Mutations in a minibinder against the acetolactate synthase small subunit

The surface covered by the binder, on the acetolactate synthase small subunit from Pseudomonadota, comprised the edge of a beta strand, the helix beside it and a strand near the C-terminus. The binder was a 68-residue minibinder. All structures and binding outcomes here were computed by a model, and none was measured in an experiment.

Target sequence: MTSIKTKSAYSIPSKQGKFDTHIIVVWVDNETGVLARVVGLFSGRGYNIESLTVAEIDPKLNISRITIVTTGSPQVIEQIKLQLKKLVPVHKVADFMRGDKKIIFKEMALLKVVGNNLKREKAFKACKKYNAVILDKTNKSIVIQITALRREIDQMTKNLKKYGLKSISRTGAVAMTRGSKVFH

Starting binder: GITLYVHMDFVRGIISGLIMRDSGEILAPEVVDFREINPDITDEELMAANEAKMYEFIDIREEIVRND

Folding the sequences together gives this model.
């Protein structure tokens, strides 16, 4: 009962296939309440949201891009896409599977380490392979920004506990297709 | 613009919210560790807590956008 993939109180187990992680990207009018309506389709129907990102693409177009990471069967994911397309503010829905080689997935995390100089230095050194940036530093603490794959951030969380990792803030995955084709 | 990021680690019971301007300014970072707060939290209670917190982050972002 430790895996988010095994079962949820309001998820329906699929008898027809495996559960897969999908990244669903939704382009919507940048209106008050649209985000809550999109999220409500997932919550109200018992679908799990693992992460959510909302960003305005272009103020002149008044369009926002919502990126949702969710795990579900093919049937559940298709139902989500159909319901999203019925929402009036929704312009476009795209669906990408985790592991799709055509898609870049990255996540940013802010890591707060509290400890003596040695612990703080070891923590930062461990993060250097992930393009670490120091955002804050005191005589007792350091805040480090990293950008990496979800799995790498998960592993770093475990590795830094011994150096005094006290808090982590994570964006969840953002996605972009490879190649020259533009999805907006 | 104003970007909202929410991450939910159901296994560890941690939810992260981050609101950021295009400049990179971080407006409202928050991390809640529900299993630390309530070590006996059930999975059902954790799912409800995560969902409620996600809507709080959404409301916070909406308010910032309205006032910006």
């Amino acid at each position: 009962m430790t895996s988010i993939k095994t079962k949820s109180a309001y998820s329906i187990p699929s008898k027809q296939g495996k559960f897969d992680t999908h990244i669903i990207v939704v382009w919507v009018d940048n209106e008050t309440g649209v985000l809550a309506r999109v999220v409500g389709l997932f919550s109200g129907r018992g679908y799990n949201i693992e992460s959510l990102t909302v960003a305005e693409i272009d103020p002149k177009l008044n369009i926002s891009r919502i990126t949702i990471v969710t795990t579900g069967s093919p049937q559940v994911i298709e139902q989500i896409k159909l319901q999203l397309k019925k929402l009036v503010p929704v312009h476009k829905v795209a669906d990408f599977m985790r592991g799709d080689k055509k898609i870049i997935f990255k996540e940013m995390a802010l890591l707060k380490v509290v400890g003596n100089n040695l612990k703080r230095e070891k923590a930062f050194k461990a993060c250097k392979k992930y393009n670490a940036v120091i955002l804050d530093k005191t005589n007792k603490s350091i805040v480090i920004q990293i950008t990496a794959l979800r799995r790498e951030i998960d592993q770093m969380t475990k590795n830094l506990k011994k150096y005094g990792l006290k808090s982590i803030s994570r964006t969840g995955a953002v996605a972009m297709t490879r190649g020259s084709k533009v999805f907006h | 613009g104003i970007t909202l990021y929410v991450h939910m680690d159901f296994v560890r019971g941690i939810i992260s919210g981050l609101i950021m301007r295009d400049s990179g300014e971080i407006l409202a970072p928050e991390v809640v560790d529900f299993r630390e707060i309530n070590p006996d939290i059930t999975d059902e209670e954790l799912m409800a807590a995560n969902e409620a917190k996600m809507y709080e982050f959404i409301d916070i972002r909406e308010e910032i956008v309205r006032n910006d």

In the starting model, the binder's first strand paired with the target's strand edge through backbone hydrogen bonds from binder L4, V6 and M8 to target V54, L52 and E50. The binder's helix lay against target L35, A36, V39 and S43, while binder S16 and V31 met the strand around target S169. Each candidate was made from, and compared with, the best design so far, called the parent sequence.

Candidate 1 carried E62S in the binder's helix, where the glutamate grazed target T32, G33 and L35. Predicted binding was essentially unchanged, and the parent sequence was kept. The serine made no lasting contact with the target, which suggested that the glutamate's light contacts contributed little in this design.

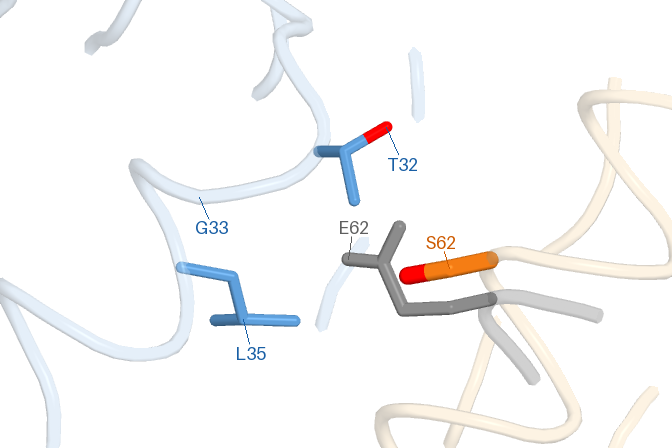
E62S beside target T32, G33 and L35, with the old side chain in gray, the new one in orange and target residues in blue. These views use one predicted model apiece and draw its polar contacts as dashes; the text goes by what most predictions agree on, which may be fewer bonds.

Candidate 2 introduced M54Q in the same helix, replacing a methionine that rested on target V39 and I49. The mutation was predicted to weaken binding greatly and was dropped. The model could no longer place the binder reliably, so no new contacts could be read. A polar amide was probably costly to bury between these hydrophobic side chains.

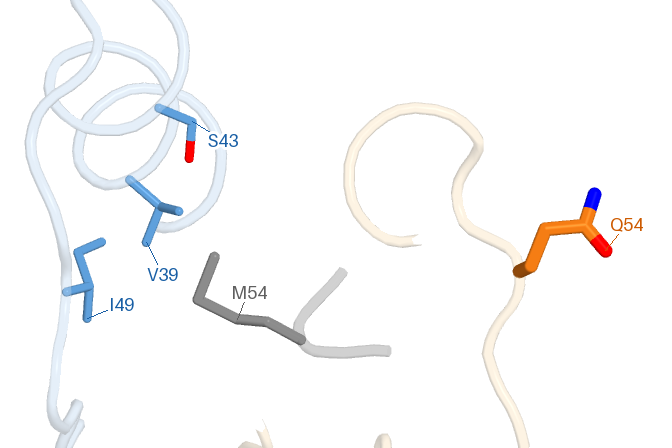
M54Q laid onto the parent's pose, with target V39, S43 and I49.

In candidate 3, R61V replaced a helix arginine that just reached target N30 and V54. It came out behind in the prediction and was set aside. The valine had no stable target contact, and binder I58 lost its packing against target L52, although binder F10 and E62 gained contacts with target N48 and G33, respectively. Valine may have been too short to reach the target, and its branched shape is generally unfavorable in helices.

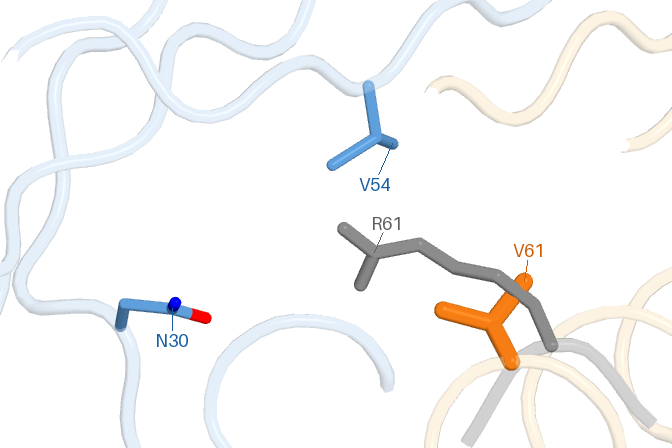
R61V with target N30 and V54.

Candidate 4, M54T, returned to the binder methionine lying on target V39 and I49. The result was a large predicted loss, and the methionine stayed. No dependable binding arrangement emerged. Threonine is short and carries a hydroxyl, so it probably covered less of the hydrophobic patch while bringing a polar group into it.

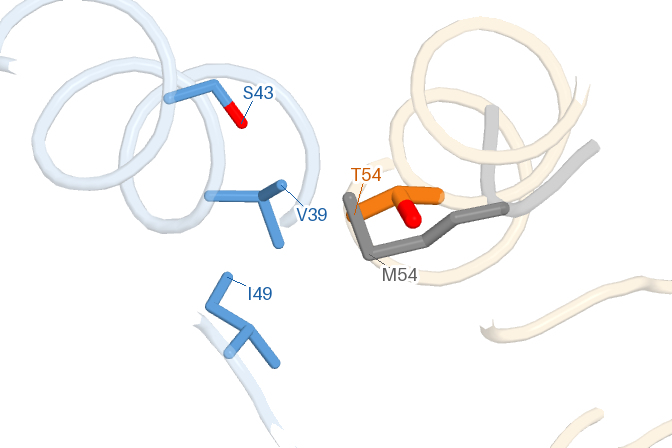
M54T superposed on the parent's pose, near target V39, S43 and I49.

Candidate 5 combined T3N+S16E. Binder T3, in the first strand, touched target A55. Binder S16, in the second, lay against target S169 and R170 and hydrogen-bonded to the backbone of target I168 and R170. The pair was expected to hurt binding and was not kept. The asparagine retained the A55 contact and added a hydrogen bond to the target E56 backbone, while the glutamate held on to R170 but lost I168 and S169. Those losses may have outweighed the new bond, but neither mutation was tested alone.

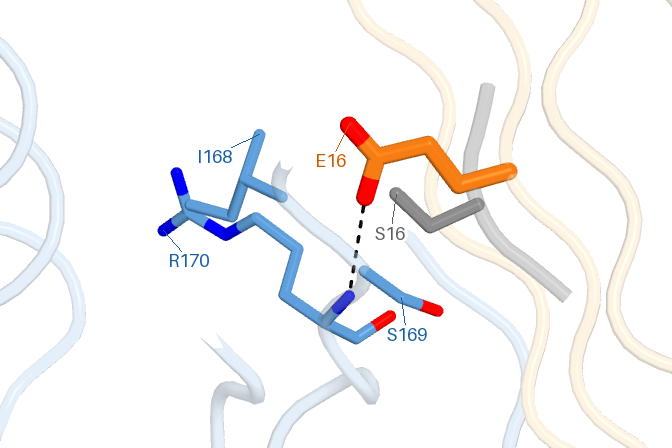
S16E with target I168, S169 and R170.

Candidate 6 made E62L, at the binder glutamate that skimmed target T32, G33 and L35. This was predicted to diminish binding, leaving the parent sequence in place. The binder shifted on the target, and the leucine found no consistent partner. Added hydrophobicity apparently brought no useful packing here, though the contacts did not explain the shift.

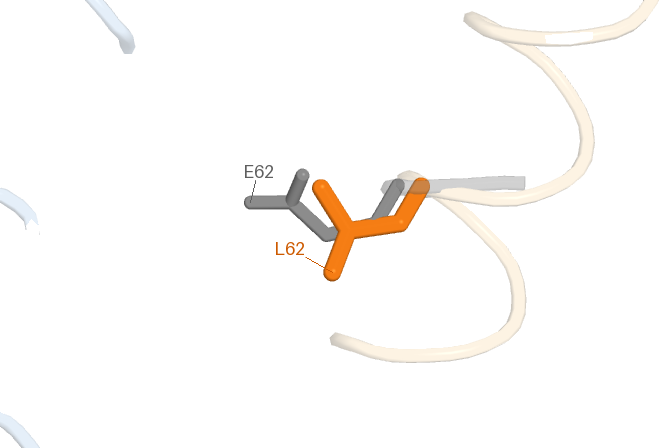
E62L with the old binder laid onto the new pose and no target residue near enough to draw.

Candidate 7 used M54V to replace the methionine in contact with target V39 and I49. It came out level in the prediction and was not adopted. The valine kept V39 but not I49. Binder I58 left target L52, while binder R61 settled against target V54. Valine and threonine are similar in size and shape, so their different outcomes suggested that nonpolar character mattered more than length at this position.

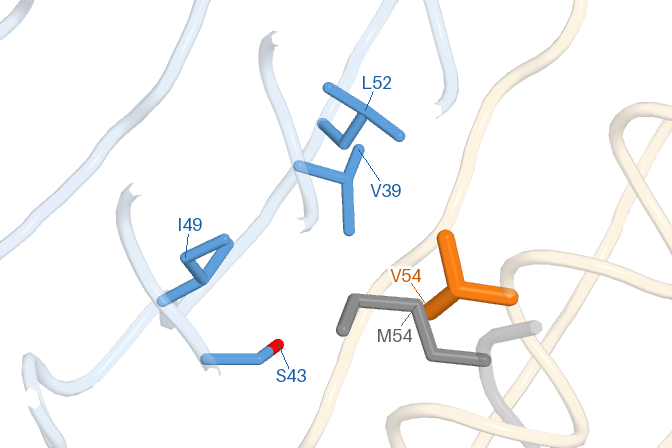
M54V among target V39, S43, I49 and L52.

Candidate 8, Y5Q+Y55T, changed two binder tyrosines: Y5 in the first strand, lying on target T53 and T171, and Y55 in the helix, lying on target A36 and V39. It fell far behind in the prediction and was discarded. The glutamine kept only T171, and the threonine had no persistent contact. The binder also moved, with its T3 leaving target A55 and its M54 leaving target V39. Lost aromatic packing was a likely cause, though each tyrosine's share could not be separated.

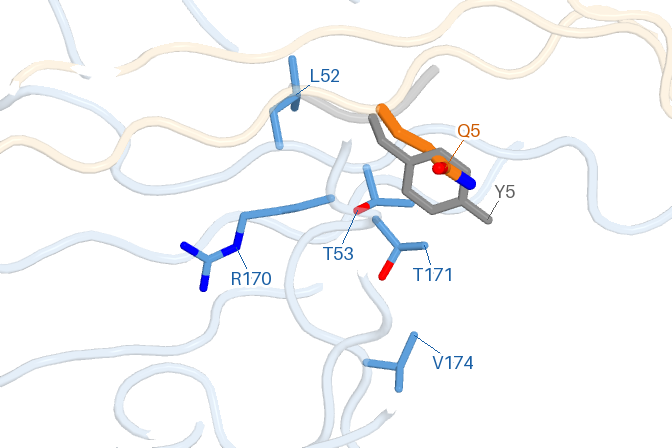
Y5Q with target L52, T53, R170, T171 and V174.

Candidate 9 was M8Y+S16E. Binder M8 touched target I49 and paired with the backbone of target E50, and binder S16 engaged target I168, S169 and R170. Together the mutations were predicted to weaken binding sharply, and neither was retained. The binder's position became too uncertain to assign contacts. A rigid tyrosine ring may have crowded the end of the paired strand, but the glutamate could also have contributed.

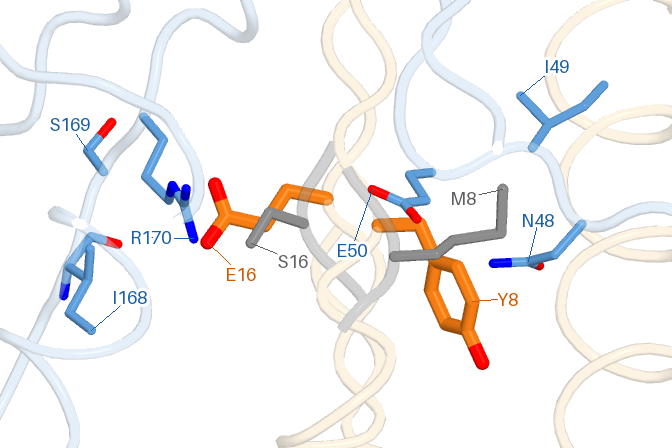
M8Y+S16E with target N48, I49, E50, I168, S169 and R170.

Candidate 10 placed F10R in a binder loop, where the phenylalanine had no regular contact with the target. The prediction showed neither gain nor loss, and the parent sequence stood. The arginine leaned on target N48. Tolerance of such different side chains suggested a peripheral, partly exposed position.

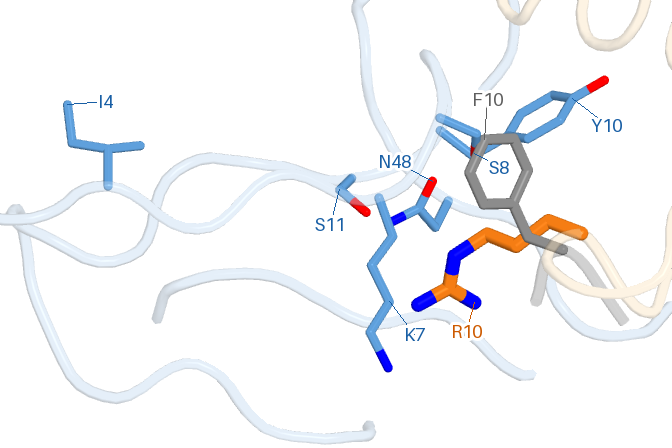
F10R with target I4, K7, S8, Y10, S11 and N48.

In candidate 11, Y5T replaced the strand tyrosine that covered target T53 and T171. A predicted loss followed, so the tyrosine remained. The threonine still touched both residues, but binder S16 lost its hydrogen bond to the target R170 backbone. New contacts elsewhere, including binder I26 on target L110, did not compensate. The ring probably buried more surface than a small side chain could.

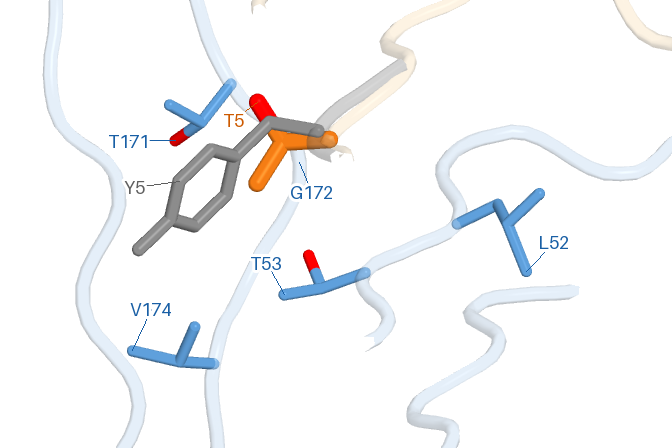
Y5T with target L52, T53, T171, G172 and V174.

Candidate 12 carried R61Y, at the helix arginine that brushed target N30 and V54. It was predicted to strengthen binding and became the parent sequence. The tyrosine packed against target L35 and V54, and neighboring binder E62 now also rested on L35. A broad ring seemed able to span these hydrophobic residues in a way that neither the charged arginine nor the short valine had.

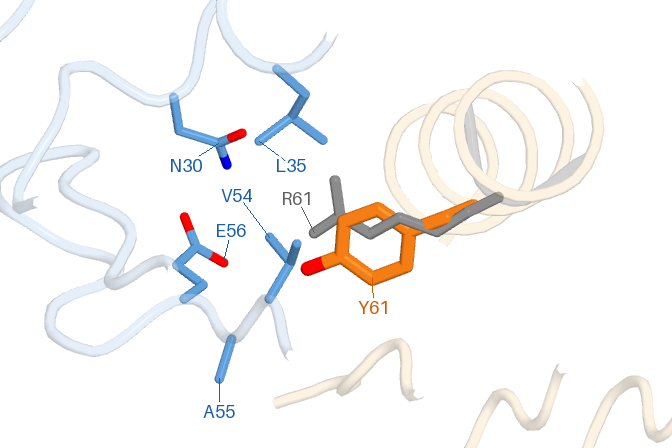
R61Y with target N30, L35, V54, A55 and E56.

Candidate 13 added V6S to this new parent. Binder V6 met target L52 through both its side chain and its backbone. Predicted binding hardly moved, and the valine was kept. The serine preserved the backbone hydrogen bond but not the packing. Binder M8 and M54 lost contact with target I49 and L52, respectively, while binder H7 gained target S51 and binder N50 bonded to the target I49 backbone. Strand pairing probably mattered more here than the side chain.

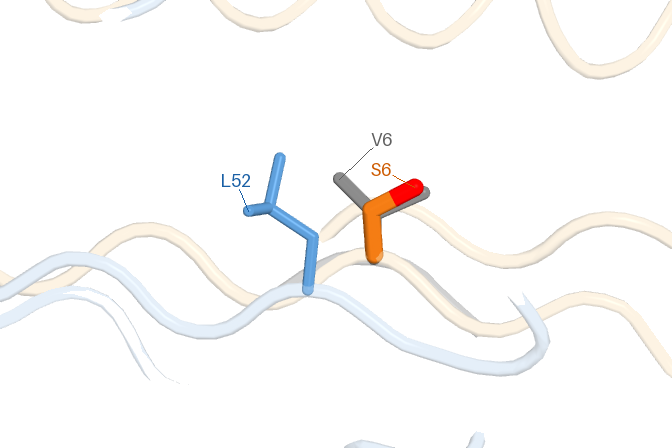
V6S beside target L52.

Candidate 14 joined F10R+M47Q. In the current parent, binder F10 lay against target N48, which binder M47 in the helix only grazed. The pair came out ahead in the prediction, and both mutations were carried forward. The arginine touched N48 only lightly and the glutamine had no firm contact, so the contacts did not explain the gain. F10R alone had been neutral in an earlier parent, hinting at a role for M47Q or the combination without establishing either.

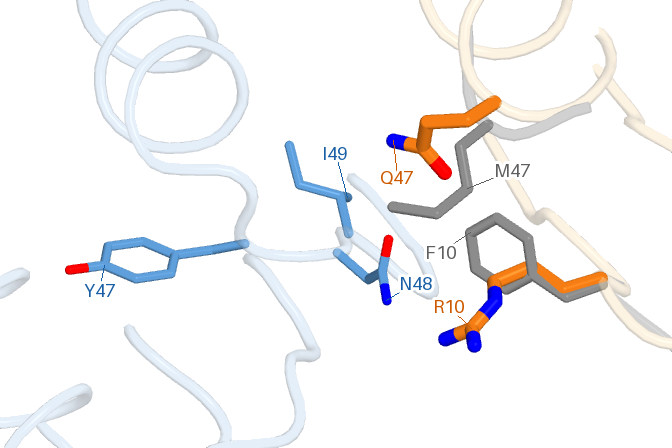
F10R+M47Q with target Y47, N48 and I49.

Candidate 15, T3F+R10Q, changed the strand threonine on target A55 and the loop arginine at the edge of target N48. It was expected to hurt binding and was not taken further. The phenylalanine still lay on A55, and the glutamine hydrogen-bonded to N48. Binder E62 traded its packing on target L35 for a hydrogen bond to the target G33 backbone. An exposed hydrogen bond often adds little because water competes for it, but the loss could not be assigned to either mutation.

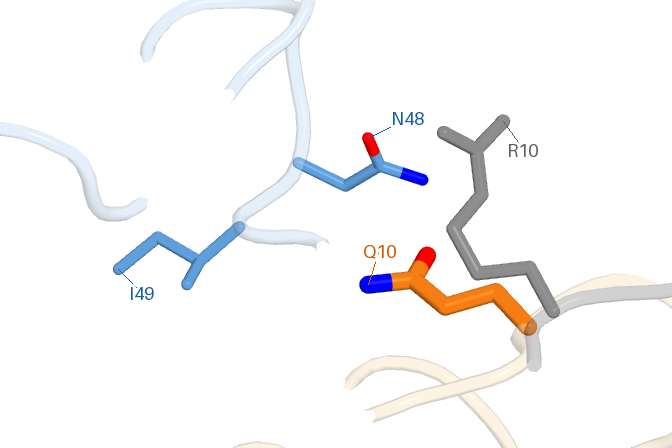
R10Q with target N48 and I49.

Candidate 16 introduced E51F in the binder's helix. This glutamate had hydrogen-bonded to target S43 in the starting design but made only glancing contact with it in the current parent. The mutation was predicted to boost binding and was kept. The phenylalanine nestled against target V39, F42, S43 and I49. Binder Y5 gained target V174 and binder Y55 hydrogen-bonded to target S43, while binder V6 and I58 lost their packing on target L52. The ring probably covered a largely hydrophobic patch that suited a carboxylate poorly.

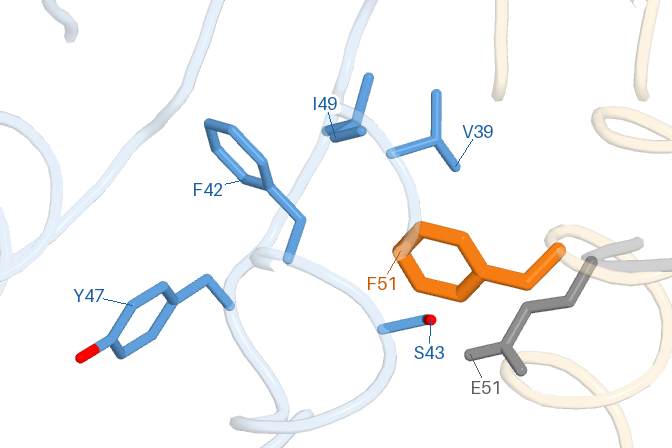
E51F with target V39, F42, S43, Y47 and I49.

Candidate 16 was the best design overall, differing from the start by F10R+M47Q+E51F+R61Y. It came out far ahead of the starting binder in the prediction, and its interface was modelled with confidence.

Final binder: GITLYVHMDRVRGIISGLIMRDSGEILAPEVVDFREINPDITDEELQAANFAKMYEFIDIYEEIVRND

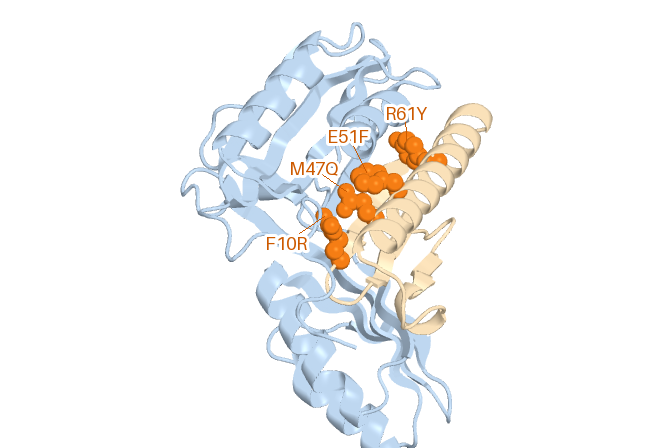
The whole final complex, with the target in pale blue, the binder in pale orange and the side chains changed from the start as orange spheres.

The predictions favored a binder that paired its L4, V6 and M8 backbone with the target's strand edge and laid a hydrophobic helix face beside it. On that helix, they favored aromatic rings at binder position 51, against target V39, F42 and I49, and at position 61, across target L35 and V54. Binder position 54 called for a nonpolar side chain, with methionine and valine about equal. Binder Y55 and I58 completed this face, though neither was varied alone. On the strands, tyrosine was preferred to threonine at binder position 5, over target T53, T171 and V174, and both candidates that replaced binder S16 with glutamate fell behind, each alongside another mutation.

Serine at binder position 6 or 62 and arginine at 10 were tolerated. The predictions argued against shortening position 61 to valine or placing leucine at 62, and most strongly against polar residues at 54, removing the Y5 and Y55 rings together, and the M8Y+S16E combination.